Student: The target is the HTH-type transcriptional regulator RipA: MPTDPRARAIAEQLIAHPADQRELTAWADHVHAGVRTLSRLFRAETGLSFATWRTQVRIRAAIPMLAGGTPVNAAARAVGYRKPSAFIAAFRRVTGHTPGTYLTTPR

The starting minibinder has 81 residues: MSEKEEIEELVEEIEKKMKKAKNPFEAILILEKILDKVPPSASDRVANILENLLEFVHELDPEEFSKEKVIKKLEKQVKKN

This is the structural model for those sequences.
């Protein structure tokens, strides 16, 4: 969680609404900050670019949906992916597993 | 350094390094490294191009990935601003 109030406001919004499609420029306008400033804040405080941080938030939001029985395609759409194949690839990048394998892999 | 020169250097670096990317994961790593090296004095446009390109790559189907798609997106971003 970022500590700067502007970056924190964006992070809280994305955690609550992972499907939000706003680009960083729209977020910058929303919190009255420069794009470079927000990009640097996300990297400094989270270690990740804004784009990569958003991907992790989306994948982490999808995990309880999948565990609860939500189909992969529905979970993908719910967290902001238009293509299930892109969601599956992102899920594997973040977790090390495909959605199907993740649900059957011992923790 | 002028914004125009910053963008030209960014384009050249992305084109050079993207030749080696075989999949979206490698492209993300390349773009993350480039973004990490952007100085605090760089224009908002440099950061915006890189973040938009990263968003694009994060949403690519791996089977549809090509370095040419990344370069095409980069060209669109440069024209946009």
């Amino acid at each position: 969680m970022p500590t700067d109030p502007r970056a924190r406001a964006i992070a809280e919004q994305l955690i609550a609404h992972p499907a939000d499609q706003r680009e960083l420029t729209a977020w910058a306008d929303h919190v009255h900050a420069g794009v470079r400033t927000l990009s640097r804040l996300f990297r400094a405080e989270t270690g990740l670019s804004f784009a990569t941080w958003r991907t992790q938030v989306r994948i982490r939001a999808a995990i309880p949906m999948l565990a609860g029985g939500t189909p992969v395609n529905a979970a993908a759409r719910a967290v902001g992916y238009r293509k299930p194949s892109a969601f599956i690839a992102a899920f594997r990048r973040v977790t090390g597993h495909t959605p199907g394998t993740y649900l059957t892999t011992p923790r | 350094m002028s914004e125009k020169e910053e963008i030209e250097e960014l384009v050249e670096e992305i084109e050079k390094k993207m030749k080696k990317a075989k999949n979206p994961f490698e492209a993300i790593l390349i773009l993350e490294k480039i973004l990490d090296k952007v100085p605090p004095s760089a224009s908002d446009r440099v950061a915006n191009i890189l973040e938009n390109l990263l968003e694009f790559v994060h949403e690519l189907d791996p089977e549809e990935f090509s370095k040419e798609k990344v370069i095409k997106k980069l060209e669109k971003q440069v024209k946009k601003n």

What is the site like?

Tutor: All structures and binding effects here are computed, not measured. I mark RipA's residues as "target"; the rest are the binder's. Helix 2 meets target Arg43 and Arg93, helix 3 runs from target Val35 past Ala51 to Arg58, and the following loop reaches target Lys83. Each round modifies the incumbent, the best design so far.

Student: What do p.Ala47Ile and p.Glu55Gln do in helix 3?

Tutor: Ala47 touches target Arg36, while Glu55 pairs with target Arg54 but lies near target Glu23. Together the replacements are predicted to stabilize the complex, and both carry forward. Ile47 adds target Val35, Gln55 hydrogen-bonds to target Gln21's backbone, and Asn52 engages target Glu23. Fuller packing and less repulsion may outweigh the lost salt bridge.

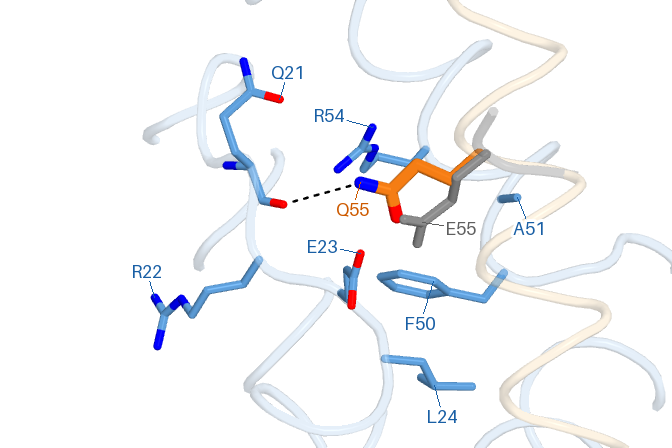
Position 55 in p.Glu55Gln, old side chain gray and new orange, with target Gln21, Glu23 and Arg54 in blue. Throughout, dashed lines are the polar contacts of just the one model drawn; the text goes by what most predictions agree on, which may be fewer bonds.

Student: And p.Asp44His with p.Glu51Leu?

Tutor: Both helix 3 residues hydrogen-bond to backbone, Asp44 at target Arg36 and Glu51 at target Phe50 and Ala51. The pair is computed to be strongly unfavorable. No reliable binding mode emerges, perhaps because leucine cannot supply those bonds.

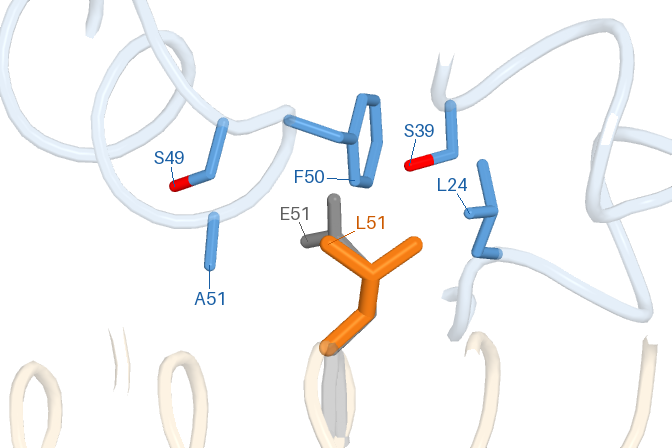
Overlay of p.Glu51Leu on the earlier pose, near target Phe50 and Ala51.

Student: What about p.Ala42Leu and p.Leu60Val, in the loops?

Tutor: Ala42's backbone bonds to target Arg36, and Leu60 grazes target Ala86. This round is predicted to destabilize the complex. That bond disappears, as do Glu51's contacts with target Phe50, suggesting that the binder sits differently.

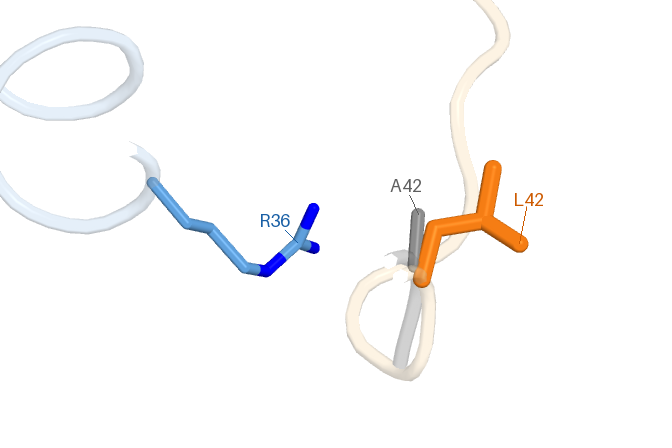
Replacement p.Ala42Leu beside target Arg36.

Student: How do p.Phe25Val, p.Ala42Gln and p.Gln55Trp fare?

Tutor: Phe25, in helix 2, rests against target Arg93; Ala42 and Gln55 bond to target Arg36 and Gln21. The computed effect is very unfavorable. Val25 keeps its partner and Trp55 spreads over target Gln21 through Glu23, but both bonds vanish and Asn52 leaves target Glu23. Bulk seems a poor substitute for polar contacts.

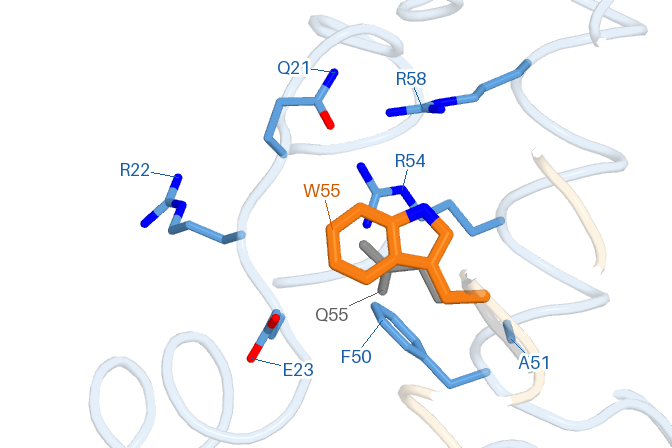
Replacement p.Gln55Trp among target Gln21, Arg22, Glu23 and Arg54.

Student: What of p.Pro40Asp, p.Ile47Ala and p.Gln55Glu?

Tutor: Loop residue Pro40 skims target Arg36 and Arg40, Ile47 covers target Val35 and Arg36, and Gln55 bonds to target Gln21. The set is predicted to be destabilizing, although Asp40 and Glu55 form salt bridges with target Arg36 and Arg54, respectively. Undoing the first round is the likely cost.

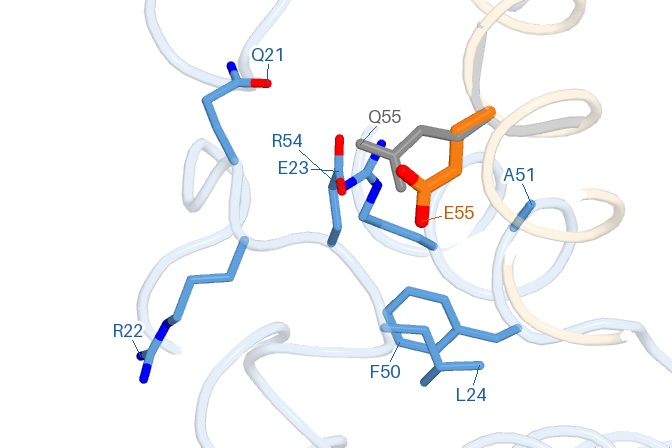
Replacement p.Gln55Glu near target Glu23 and Arg54.

Student: And p.Pro40Trp, p.Ile47His and p.Gln55Asp?

Tutor: Starting from those same contacts, these are computed to be unfavorable. Trp40 lies against target Arg40, His47 trades target Val35 for Ser39, and Asp55 pairs with target Arg54, while Asn52 loses target Glu23. An acid at 55 may again suffer from that nearby negative charge.

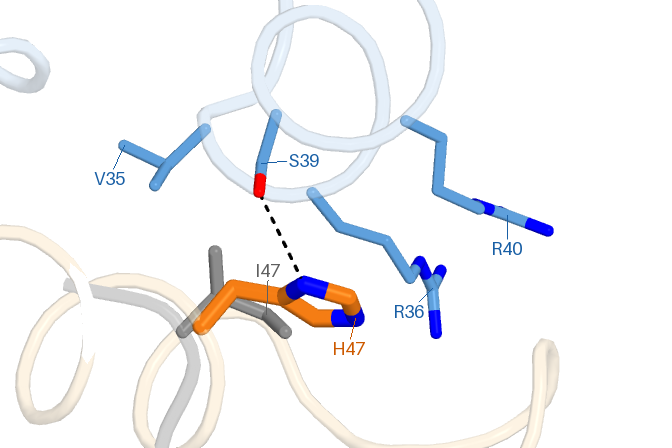
Replacement p.Ile47His with target Val35, Arg36 and Ser39.

Student: What happens with p.Glu32Lys and p.Glu59Trp?

Tutor: Glu32 in helix 2 forms a salt bridge with target Arg43, as does Glu59 in helix 3 with target Arg54 and Arg58. The replacements are predicted to destabilize the complex severely. The binder cannot be placed with confidence; plausibly, removing two acids and adding a lysine suits this positive surface badly.

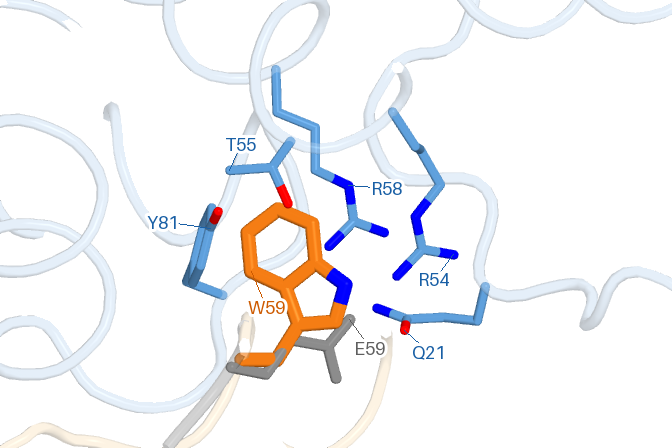
Overlay of p.Glu59Trp on the earlier pose, near target Arg54 and Arg58.

Student: How about p.Glu32His, p.Gln55Thr and p.His58Leu?

Tutor: Glu32 also bonds to target Ser49 and Thr52, Gln55 to target Gln21, and helix 3's His58 to target Thr52, Thr55 and Arg93. The prediction is strongly unfavorable. His32 keeps the hydrogen bonds without the salt bridge, Thr55 hardly reaches the target, and Leu58 has no side-chain hydrogen bonds. Losing His58's network probably matters, though its share is not isolated.

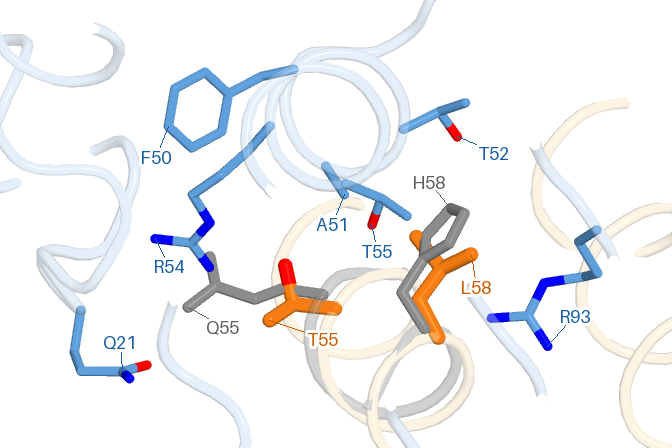
Replacements p.His58Leu and p.Gln55Thr near target Thr52, Arg54, Thr55 and Arg93.

Student: And p.Leu35Lys with p.Leu54Tyr?

Tutor: Leu35 in helix 2 leans on target Arg43; Leu54 in helix 3 brushes target Ser49 and Ala51. A large destabilization is predicted, leaving no trustworthy arrangement. Lysine may repel the arginine, or tyrosine may not fit.

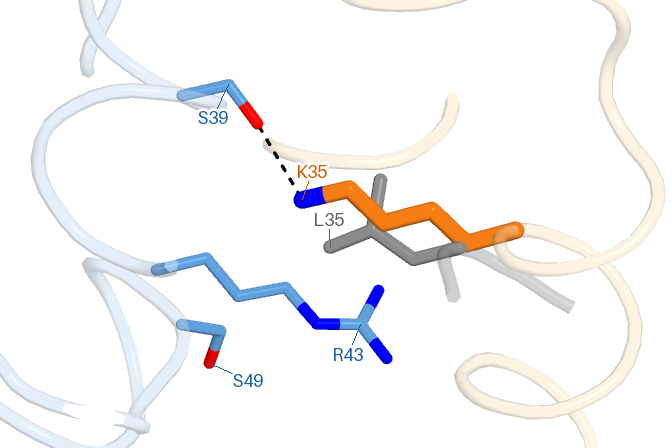
Replacement p.Leu35Lys beside target Arg43.

Student: What do p.Asn48Ala and p.Leu54Ile do?

Tutor: Asn48 in helix 3 touches target Thr25, and Leu54 makes only glancing contact. Predicted stability is essentially unchanged, so the incumbent stays. Ala48 largely lets go while Ile54 settles against target Ala51, possibly offsetting that loss and the hydrogen bonds lost at Asn52 and Gln55.

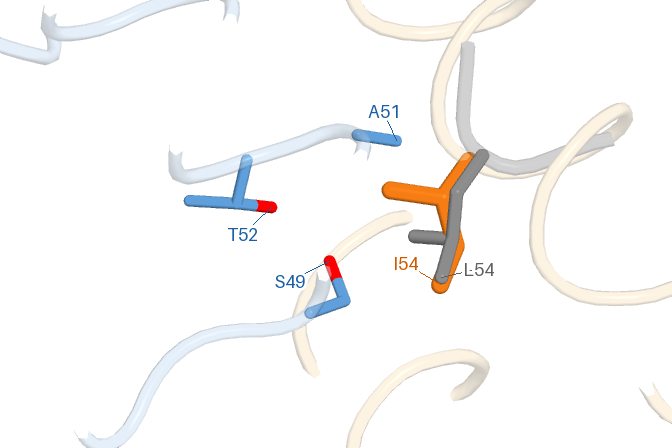
Replacement p.Leu54Ile beside target Ser49 and Ala51.

Student: What about p.Glu59Asp, p.Asp61Ser and p.Glu64Asp?

Tutor: Glu59 pairs with target Arg54 and Arg58; in the loop, Asp61 bonds to target Ser85 and Glu64 pairs with target Lys83. The combination is computed to be favorable and becomes the incumbent. The shorter acids keep their salt bridges, Ser61 nestles against target Ser85 and Ala86, and Gln55 gains a bond to target Arg22's backbone. Smaller side chains may allow a closer fit, but the three share the credit.

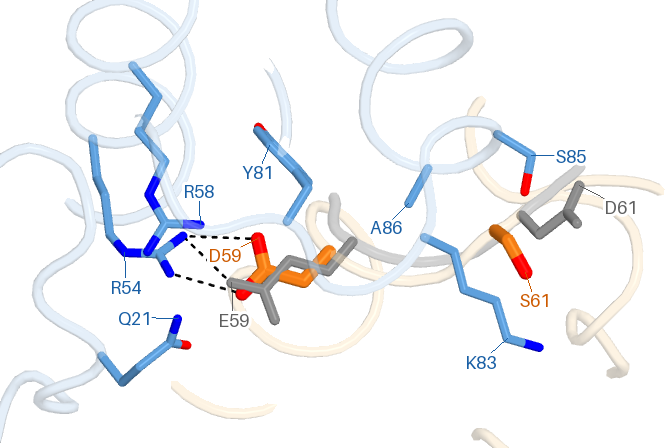
Replacements p.Glu59Asp and p.Asp61Ser with target Arg54, Arg58, Ser85 and Ala86.

Student: And p.Pro39Ile, p.Pro40Asp and p.Val57Ala?

Tutor: Pro39 in the loop and Val57 in helix 3 lack steady target contacts; Pro40's backbone now bonds to target Arg36. The computed effect is about neutral, and none is kept. Ile39 meets target Arg40 and Arg43, Asp40 pairs with target Arg40, and Ala57 grazes target Arg93. These contacts don't explain the lack of gain.

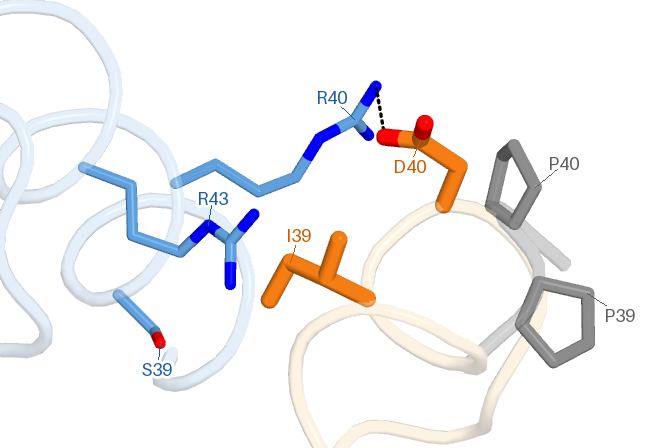
Replacements p.Pro39Ile and p.Pro40Asp near target Arg40 and Arg43, with the old binder overlaid on the new pose.

Student: What happens in the loop with p.Leu60Asp, p.Ser61Pro and p.Asp64Tyr?

Tutor: Leu60 skims target Ala86, Ser61 rests on target Ser85 and Ala86, and Asp64 pairs with target Lys83. Together they are predicted to destabilize the complex greatly. Asp60 remains peripheral, Pro61 shifts from target Ser85 to Lys83, and Tyr64 scarcely reaches that lysine. The lost salt bridge or a stiffer loop could be responsible.

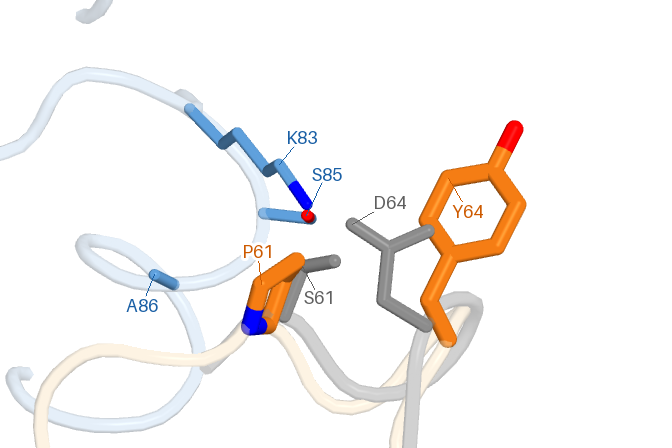
Replacements p.Ser61Pro and p.Asp64Tyr near target Lys83, Ser85 and Ala86.

Student: How does helix 2 take p.Phe25Gln, p.Glu32Asn and p.Leu35Gln?

Tutor: Phe25 touches target Arg93, Glu32 bonds to target Ser49 and Thr52, and Leu35 touches target Arg43. Predicted stability hardly moves, and the incumbent remains. Gln25 keeps its contact, Asn32 loses its bonds, and Gln35 hydrogen-bonds to target Arg43. This face apparently tolerates neutral amides.

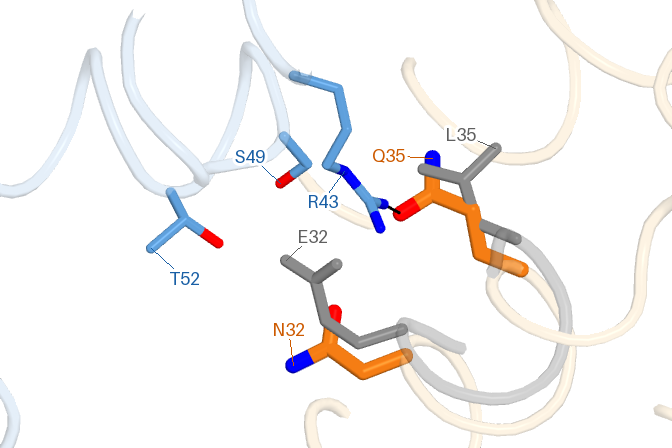
Replacements p.Leu35Gln and p.Glu32Asn with target Arg43, Ser49 and Thr52.

Student: What of p.Ile7Val with p.Pro40Asp?

Tutor: Ile7 in helix 1 has no lasting target contact, and Pro40 bonds through its backbone to target Arg36. The pair is computed to make little difference and is not kept. Asp40 retains that bond, while Asp36 loses its salt bridge to target Arg43. A backbone contact presumably gains little from a new side chain.

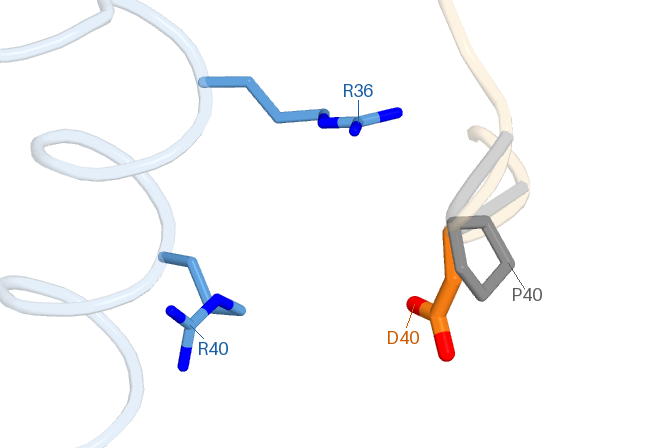
Replacement p.Pro40Asp near target Arg36 and Arg40.

Student: And p.Asn48Thr with p.Glu51Arg?

Tutor: In helix 3, Asn48 now bonds to target Thr25, and Glu51 to target Ser39 and the backbone of target Phe50 and Ala51. The computed result is highly unfavorable, with no dependable placement of the binder. Arginine reverses the charge and probably cannot accept the hydrogen bonds that glutamate does, though Thr48 may contribute.

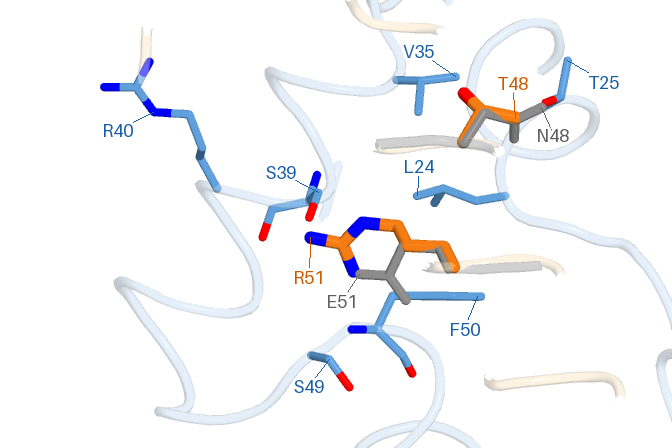
Overlay of p.Glu51Arg and p.Asn48Thr on the earlier pose, near target Thr25, Ser39 and Phe50.

Student: How do p.Ile28Thr and p.Glu32Val fare?

Tutor: In helix 2, Ile28 lies against target Arg93, and Glu32 bonds to target Ser49 and Thr52. These are predicted to destabilize the complex sharply, and its geometry becomes uncertain. Since Asn32 was tolerated without those bonds, lost packing at 28, or two beta-branched residues weakening the helix, seems the likelier cause.

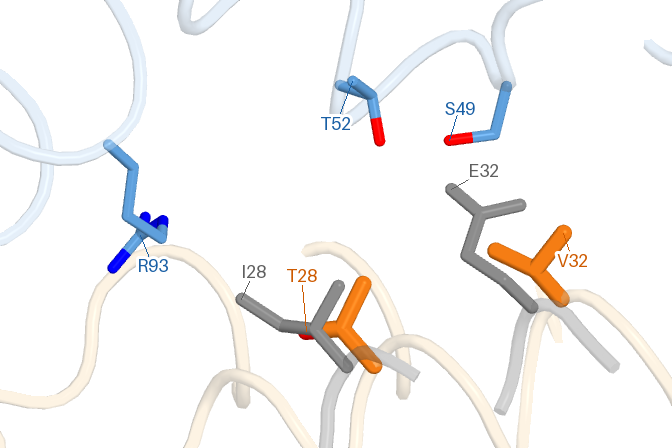
Replacements p.Glu32Val and p.Ile28Thr near target Ser49, Thr52 and Arg93.

Student: Which design is best overall?

Tutor: The incumbent carrying p.Ala47Ile, p.Glu55Gln, p.Glu59Asp, p.Asp61Ser and p.Glu64Asp. It is computed to be far more favorable than the start, with a confidently predicted interface. Its sequence is: MSEKEEIEELVEEIEKKMKKAKNPFEAILILEKILDKVPPSASDRVINILENLLQFVHDLSPEDFSKEKVIKKLEKQVKKN

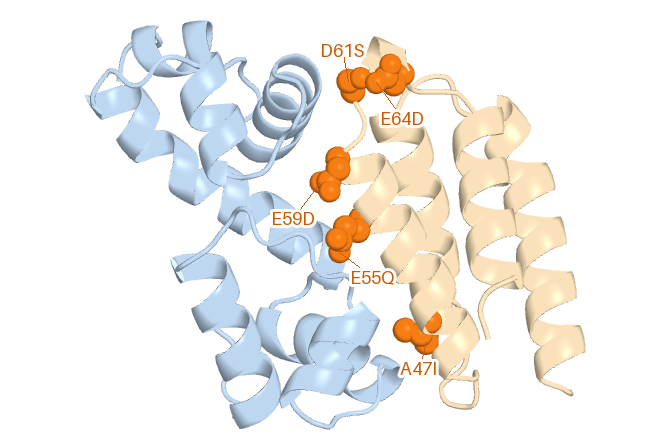
The final complex, target pale blue and binder pale orange, with side chains that differ from the start as orange spheres.

Student: What does this target want from a binder?

Tutor: Replacements came in groups, so each position's role is an inference. The predictions favor an interface centered on helix 3: Asp44 and Glu51 bonding to target backbone, a hydrophobic Ile47 over target Val35, a neutral Gln55 beside target Glu23, and His58 bonding to target Thr52, Thr55 and Arg93. They also favor short acids at 59 and 64, facing target Arg54, Arg58 and Lys83, a small Ser61, and Ile28 against target Arg93. They argue against positive charge at 32, 35 or 51, an acid at 55, leucine at 51 or 58, larger side chains at 42, and aromatic bulk at 54, 55, 59 or 64.